# Swapping side chains on a minibinder for a DUF2383 domain-containing protein

The target was a DUF2383 domain-containing protein from Sphingobacterium.

Target sequence: MPELEKRLKLLVQAISANATRLEGYRWASEHAVSKGHVGLRKVFLDKMQKSIDFRLQFNALAMALGSLEEVCAPGEGEMARKFFAMGSNVGKEDINDVLLHCRRIERGFTESYLSIMAQSHGFFPALVEVLHEQLIVQQAQDQKL

Starting binder: MMSEKTLKKLIKLKDRVTKRLKKISSSDDSSDDEDNFQLALIDLKEAILDAIIEYFIEVSKAS

Folding the sequences together gives this model.
């Protein structure tokens, strides 16, 4: 089943992109400075919610392929947590460092989605549609900054 | 392991948490207490969804 395996690898990449985004905004929400920045932590929490919802759509596609267990391997969320748990930086973060990380998170997320869409075009159109719709939601969230 | 009855209760709880989060997200108010509550609901929603996913994985193995 090389075709099924390739589709599952693309789904795992999309799930991993959302695990990275979720843990990045969890880190940001924990380090956000509320003084003078009313509502900033709430923006981070809202983005965490969306990444949970985004991931579920890929779980649904995997279930439709009869392969839900195959995309739920636990390693990639843990890797994302380890990256942000480089807690050696916790006491040094000011709000500008947090915002810089958030921009890197969003750019990496968008680049991952565009790469997955390019690999899926003409091959996995259901995945392309989901990724495209989710990018629209992501752009709407960014305009509220 | 989880019964279908318990699954239905978890889905209802997930829907209630989702509705509460939507109200919080649409509110202009922000405070440390409200943000802490929103985070707790996010964590709860994730845990419920993981349990629901595990149920469907186990059901597929039993088939």
């Amino acid at each position: 089943m090389p075709e099924l395996e390739k589709r599952l690898k693309l789904l795992v990449q999309a799930i991993s992109a959302n695990a990275t985004r979720l843990e990045g905004y969890r880190w940001a929400s924990e380090h956000a400075v509320s003084k003078g920045h009313v509502g900033l932590r709430k923006v981070f929490l809202d983005k965490m919610q969306k990444s949970i919802d985004f991931r579920l759509q890929f779980n649904a596609l995997a279930m439709a392929l009869g392969s839900l267990e195959e995309v739920c391997a636990p390693g990639e969320g843990e890797m994302a947590r380890k990256f942000f748990a480089m807690g050696s930086n916790v006491g040094k973060e000011d709000i500008n460092d947090v915002l810089l990380h958030c921009r890197r998170i969003e750019r990496g997320f968008t680049e991952s989605y565009l790469s997955i869409m390019a690999q899926s075009h003409g091959f996995f159109p259901a995945l392309v549609e989901v990724l495209h719709e989710q990018l629209i939601v992501q752009q709407a969230q960014d305009q509220k900054l | 392991m989880m019964s279908e009855k318990t699954l239905k209760k978890l889905i209802k709880l997930k829907d209630r948490v989702t509705k509460r989060l939507k109200k919080i997200s649409s509110s202009d108010d922000s405070s440390d207490d409200e943000d802490n509550f929103q985070l707790a609901l996010i964590d709860l929603k994730e845990a419920i969804l993981d349990a629901i996913i595990e149920y469907f994985i186990e059901v597929s193995k039993a088939s």

Every structure here, like every gain, loss or tie, was computed rather than measured.

## F56L

Phe56, on the binder's second helix, rested against the target's Met63. With leucine in its place, predicted affinity held level, and the starting design remained the incumbent. Leu56 only grazed target Met63 and Leu68, suggesting that the phenyl ring was dispensable.

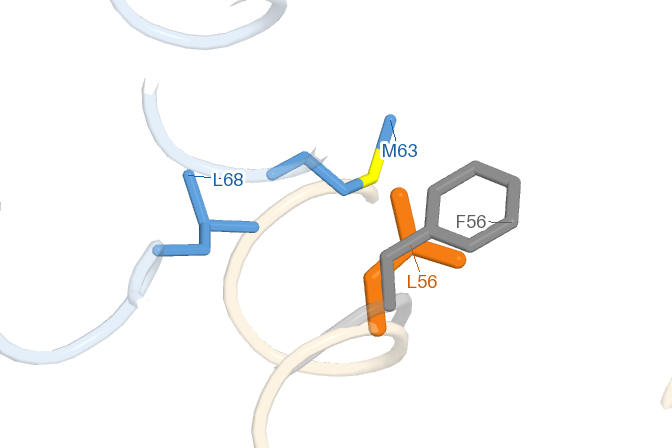
F56L beside target Met63 and Leu68, with the old side chain gray, the new one orange and target residues blue. The close-ups each come from a single predicted structure, whose polar contacts are dashed; a bond that most other predictions lack is treated as absent in the text.

## N36G and F56L

This variant paired the same leucine with glycine at binder Asn36, which had hydrogen-bonded to target Arg41. It scored below the incumbent. Leu56 met target Met63, but Gly36 hardly reached Arg41. Since F56L alone was neutral, glycine was the likely cause, through either the lost bond or a less stable helix.

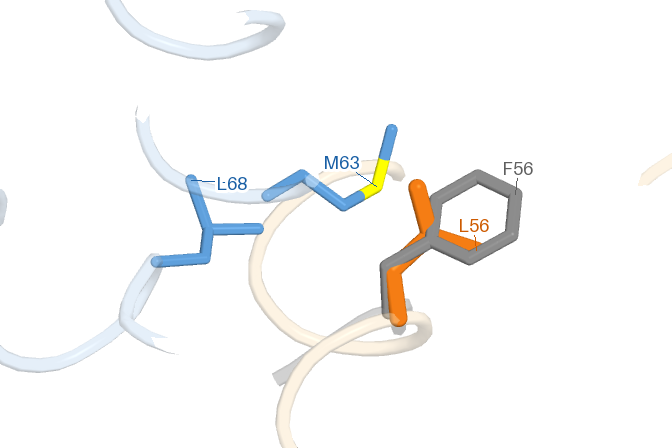
F56L with target Met63 and Leu68.

## L21S and E46F

Binder Leu21 lay against target Gln49, while binder Glu46 formed a salt bridge with target Arg26 and touched Ile52. Predicted affinity fell sharply, and the variant could not be placed reliably on the target. Losing the charge pair could explain this, but so could putting a small polar serine at a packing position.

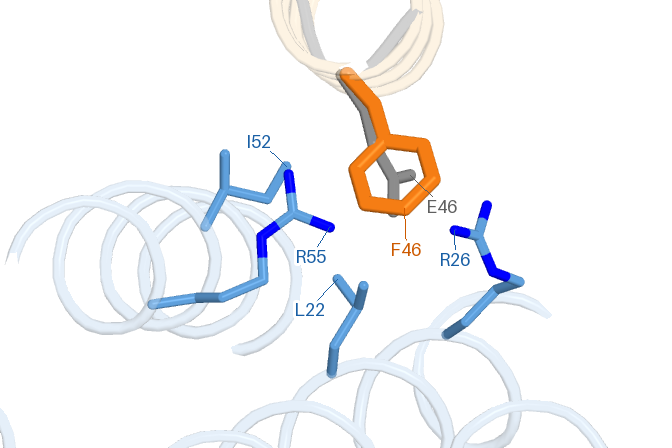
E46F overlaid on the earlier design's pose, with target Leu22, Arg26, Ile52 and Arg55.

## S25A and K61I

The binder's Ser25 hydrogen-bonded to target Asp46 and Gln49, and its Lys61 paired with target Glu69. Making both nonpolar weakened the modelled interaction. Ala25 kept only glancing contacts, and Ile61 leaned on Glu69 without complementing its charge. Either loss of polar partners may have mattered.

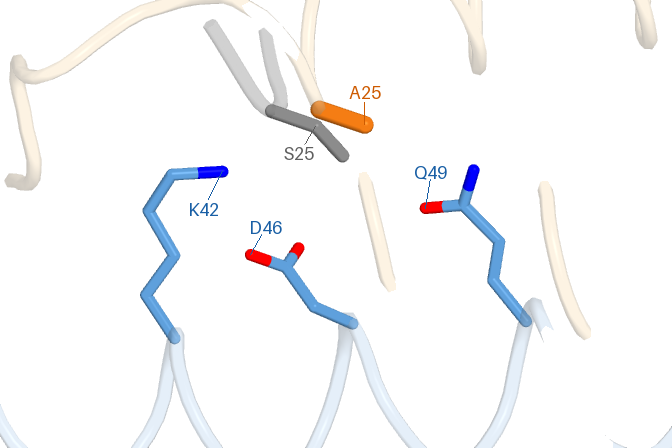
S25A with target Lys42, Asp46 and Gln49.

## D43Q and E46Y

Binder Asp43 and Glu46 both made salt bridges to target Arg26. With glutamine and tyrosine there, the variant underperformed badly in silico. No dependable pose emerged, plausibly because the arginine had lost both acidic partners.

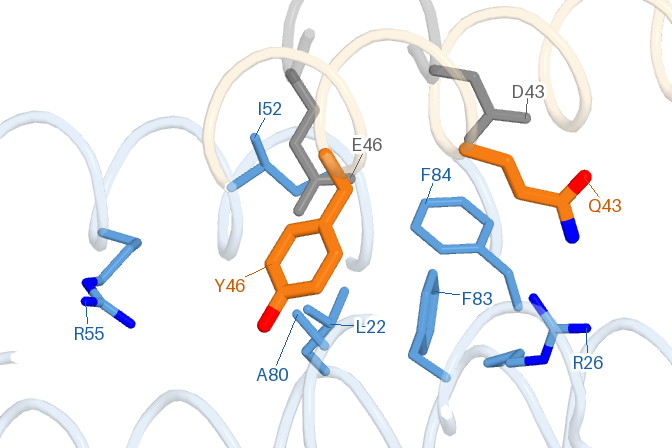
E46Y and D43Q with target residues including Leu22, Arg26, Ile52 and Arg55.

## D32N

Binder Asp32 only brushed target Ser34 and Arg41. Trading the acid for its amide left predicted affinity about where it was. Asn32 skimmed target Val38 and Arg41, so the position was probably too peripheral for its charge to count.

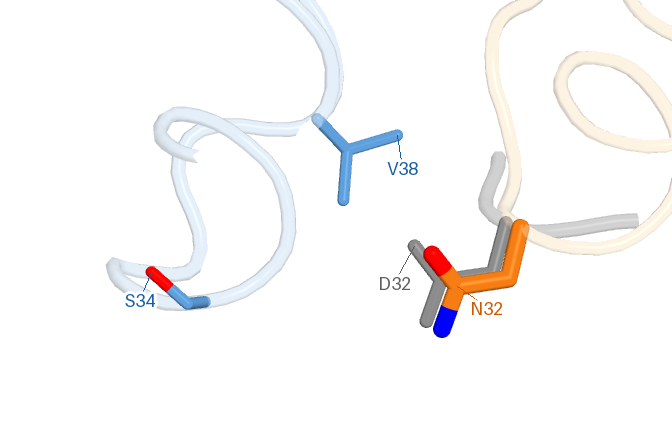
D32N with target Ser34 and Val38.

## D43S and E46D

Of the two binder acids facing target Arg26, Asp43 became serine and Glu46 became the shorter aspartate. The variant scored far below the incumbent and had no trustworthy pose. Keeping one negative charge was not enough, perhaps because the site needed both acids, or the reach of glutamate.

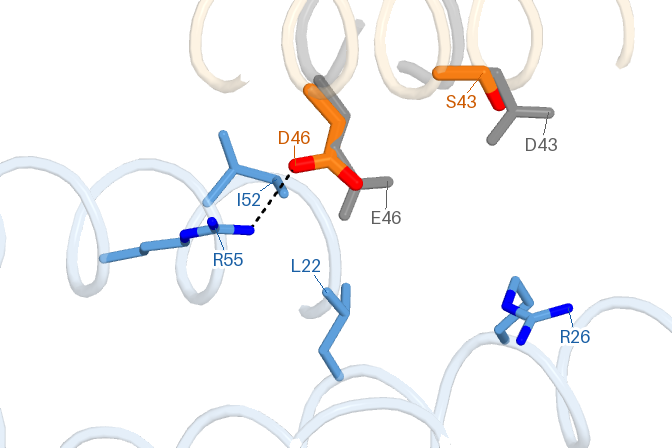
E46D and D43S with target Leu22, Arg26, Ile52 and Arg55.

## I42H

Binder Ile42 nestled against target Leu45 and Gln49. Histidine there made the modelled interaction much weaker and left the binding geometry uncertain. A polar ring probably fitted poorly where a branched hydrocarbon had sat.

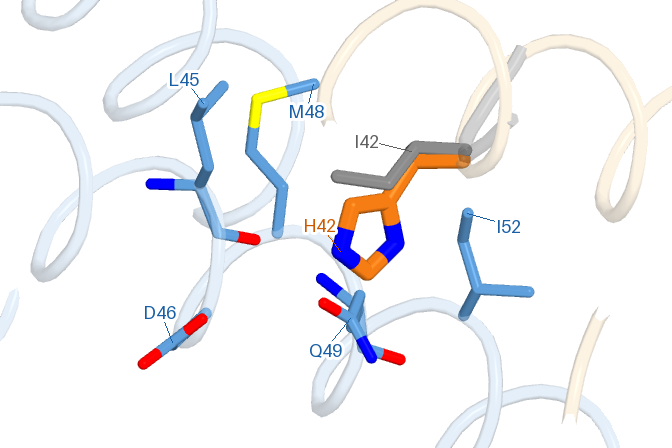
I42H overlaid on the earlier design's pose, with target Leu45, Asp46, Met48, Gln49 and Ile52.

## S25N and Q38R

Binder Ser25 and Gln38 each hydrogen-bonded to target Asp46 and Gln49, and Gln38 also touched target Leu45. Predicted affinity fell with these swaps. Asn25 kept only the bond to Gln49, while Arg38 kept neither and sat near the target's positive Lys42. A backbone hydrogen bond to that lysine also shifted from binder Ile24 to Ser27. Charge repulsion and a thinner polar network were both plausible costs.

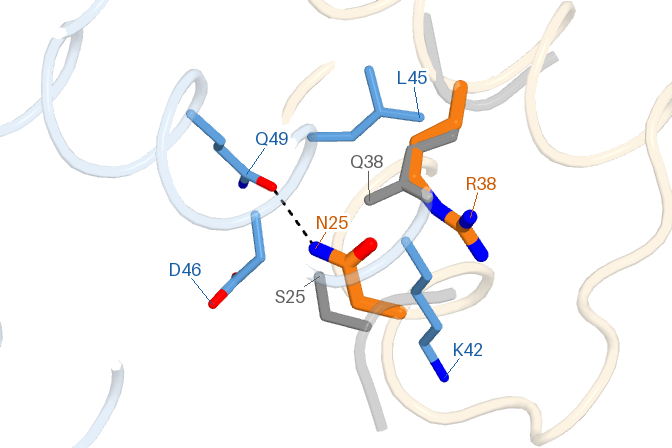
Q38R and S25N with target Lys42, Leu45, Asp46 and Gln49.

## S27Y and L49I

Ser27, in the binder's loop, made slight contact with target Lys42, and binder Leu49 sat against target Leu56. The variant outperformed the starting design in silico and became the incumbent, carrying both swaps forward.

Tyr27 and Ile49 made much the same contacts as their predecessors. Binder Ile42 now reached target Met48, but it had also done so in variants that tied or lost, so the contacts did not explain the gain.

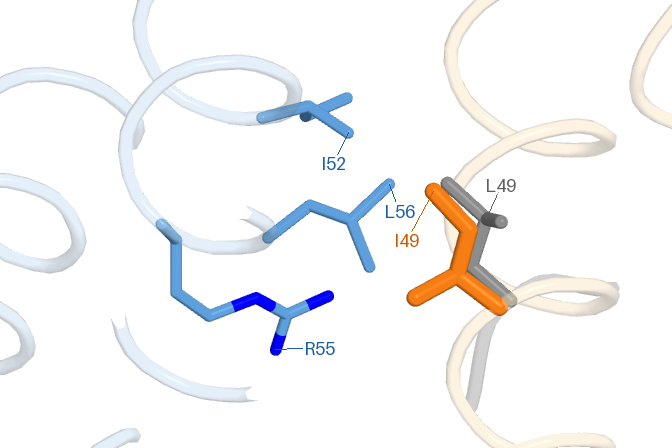
L49I with target Ile52, Arg55 and Leu56.

## I42P

In the new incumbent, Ile42 touched target Leu45, Met48 and Gln49. Proline sent predicted affinity steeply down, with no credible pose to inspect. It lacks the backbone NH that a helix uses for hydrogen bonding, so it likely distorted the second helix as well as removing isoleucine's packing.

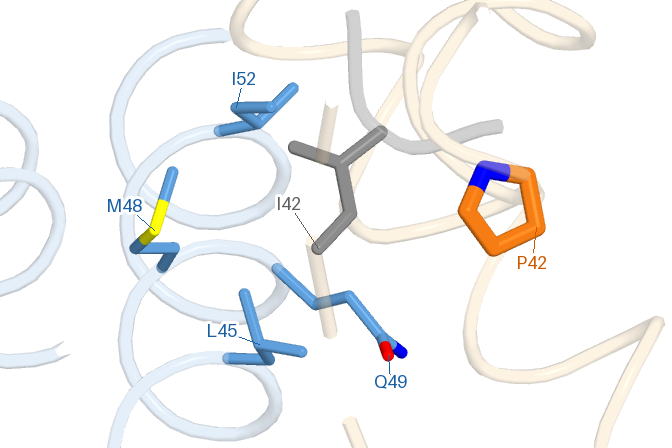
I42P overlaid on the earlier design's pose, with target Leu45, Met48, Gln49 and Ile52.

## D35N

Binder Asp35 lay against target Arg41 and Leu45. With asparagine, the modelled interaction got stronger, and this variant took over as incumbent. Asn35 kept both contacts and added a hydrogen bond to the backbone of target Val38. An amide can donate such a bond where a charged carboxylate cannot, which may explain the gain. Target Lys42 also acquired a backbone hydrogen bond with binder Ser25 and contact with binder Ser30.

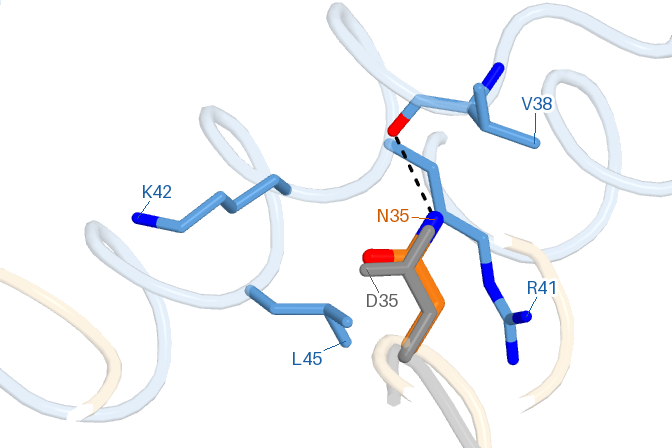
D35N with target Val38, Arg41, Lys42 and Leu45.

## S26A and F56H

Binder Ser26 had no lasting contact with the target, whereas Phe56 rested on target Met63. The variant scored above the incumbent and replaced it. His56 still met Met63, Ala26 stayed out of contact, and binder Asn35 now packed against target Val38. Alanine may have steadied the first helix, or histidine may have suited the interface's edge, but neither swap was tested alone.

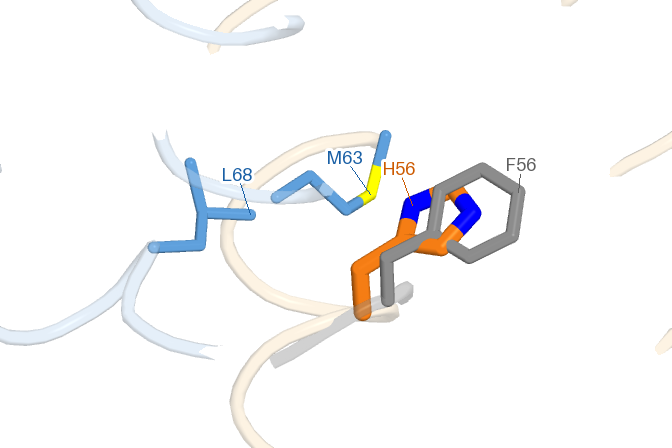
F56H with target Met63 and Leu68.

## T18S and K61R

Binder Thr18 had no regular partner on the target, and Lys61 formed the salt bridge to target Glu69. The result was a computed tie, so the incumbent stayed. Arg61 preserved the bridge, suggesting that either positive side chain would serve. Ser18 remained uninvolved, and binder Asn35 lost its packing against target Val38.

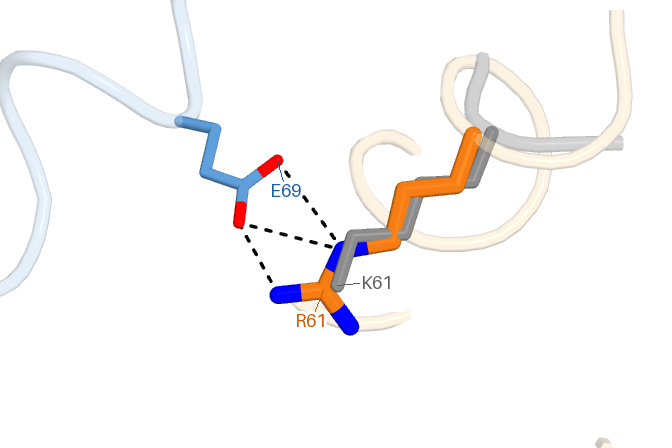
K61R with target Glu69.

## I24F and D29T

Binder Ile24 made a backbone hydrogen bond with target Lys42, which binder Asp29 lightly touched. This pair of swaps underperformed in silico. Phe24 kept its bond, but Thr29 lost touch with the target. Binder Ser25 gave up its bonds to target Lys42 and Asp46, and binder Asn35 its packing against Val38. Either the bulkier ring or the loss of an acid near the lysine could have unsettled this region.

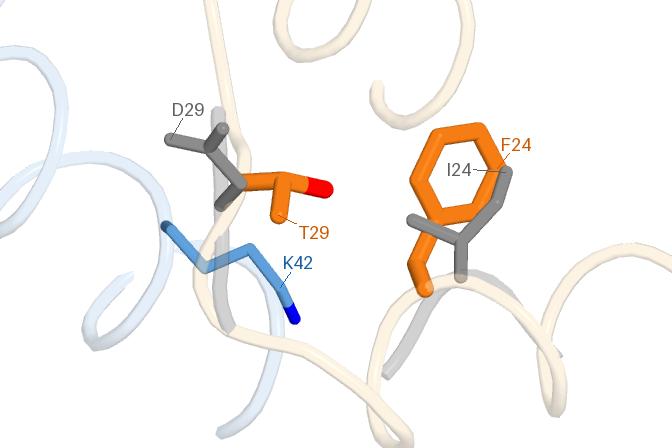
I24F and D29T with target Lys42.

## I42L and I53A

Binder Ile42 contacted target Leu45, Met48 and Gln49, while binder Ile53 leaned on target Leu68. Predicted affinity hardly moved, and the incumbent was retained.

Leu42 kept its neighbours and, along with binder Lys45, reached target Ile52. Ala53 made only faint contacts. The binder also lost Gln38's bond to target Gln49, Asp50's salt bridge to target Arg55 and Asn35's packing against target Val38. Gains and losses may have cancelled. Unlike histidine or proline, leucine appeared to be tolerated at position 42.

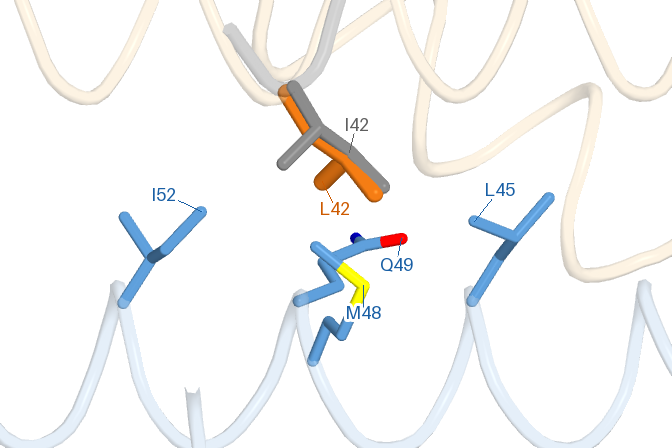
I42L with target Leu45, Met48, Gln49 and Ile52.

## R16E and S60K

Neither Arg16 nor Ser60 of the binder consistently touched the target. The variant scored level with the incumbent and was not kept. Lys60 hydrogen-bonded to the backbone of target Gly66, Glu16 found no partner, and binder Asn35 stopped packing against target Val38. The new bond brought no evident net benefit.

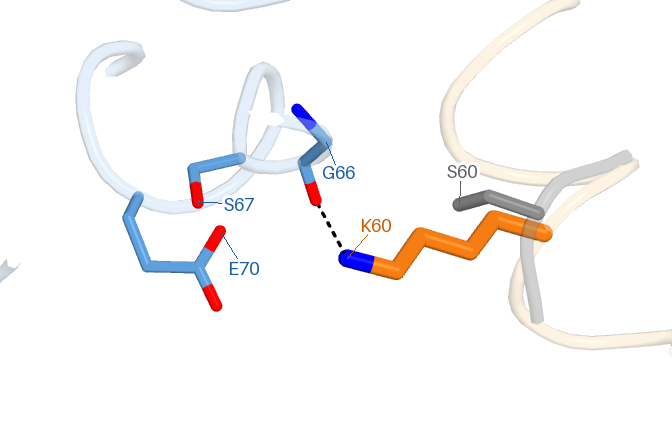
S60K with target Gly66, Ser67 and Glu70.

## L7F and S30A

Binder Leu7 made no stable target contact, and loop residue Ser30 touched target Lys42. The modelled interaction was essentially unchanged, leaving the incumbent in place. Phe7 stayed out of contact. Ala30 touched target Val38 as well as Lys42, while binder Asn35 lost its packing against Val38, possibly an even exchange.

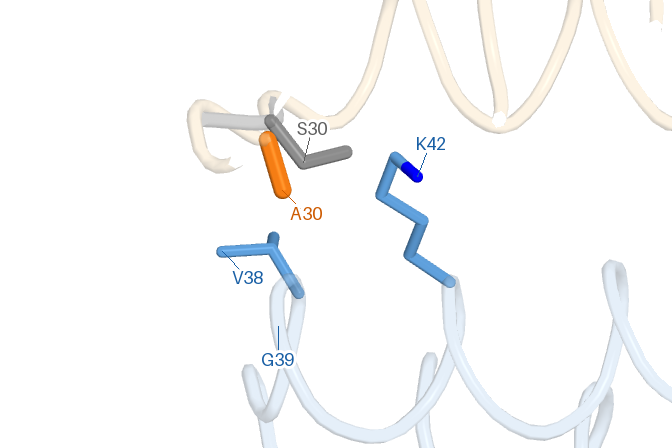
S30A with target Val38, Gly39 and Lys42.

## S26A, S27Y, D35N, L49I and F56H together

The best design carried these five swaps. It scored far above the starting binder, and its interface was predicted with confidence.

Final sequence: MMSEKTLKKLIKLKDRVTKRLKKISAYDDSSDDENNFQLALIDLKEAIIDAIIEYHIEVSKAS

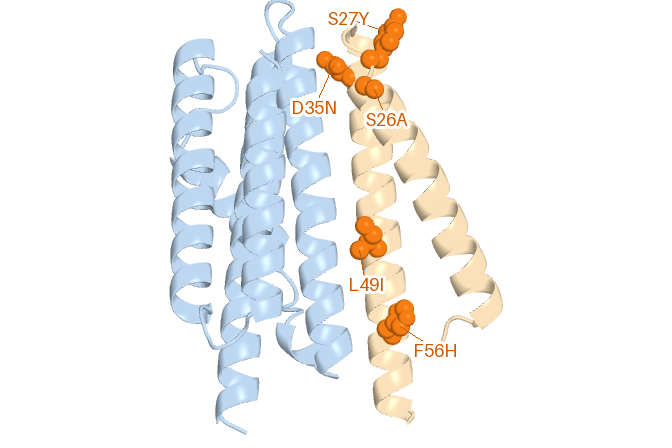
The final complex, with the target pale blue, the binder pale orange and side chains that differ from the start as orange spheres.

## What the predictions favored

The binder's second helix carried most of the interface. The predictions favored an aliphatic, helix-compatible residue at binder position 42, isoleucine or possibly leucine, against target Leu45 and Met48. They also favored keeping binder Asp43 and Glu46 opposite target Arg26. Every variant that altered Glu46 scored far lower, though each carried a second swap.

Toward the loop, the preferred binder residues were neutral hydrogen bonders: Ser25 and Gln38 for target Asp46 and Gln49, Asn36 for target Arg41, and Asn35 for the backbone of target Val38. D35N was the only gain traced to a single swap.

The far end looked more forgiving. The best design set binder Ile49 against target Leu56 and binder His56 against target Met63, though Ile49 arrived with Tyr27 and His56 with Ala26, so neither could claim sole credit. Lysine or arginine at binder position 61 matched target Glu69.

The predictions argued against histidine or proline at binder position 42 and, less directly, against glycine at 36, arginine at 38 near target Lys42, and removing or shortening the acids facing target Arg26.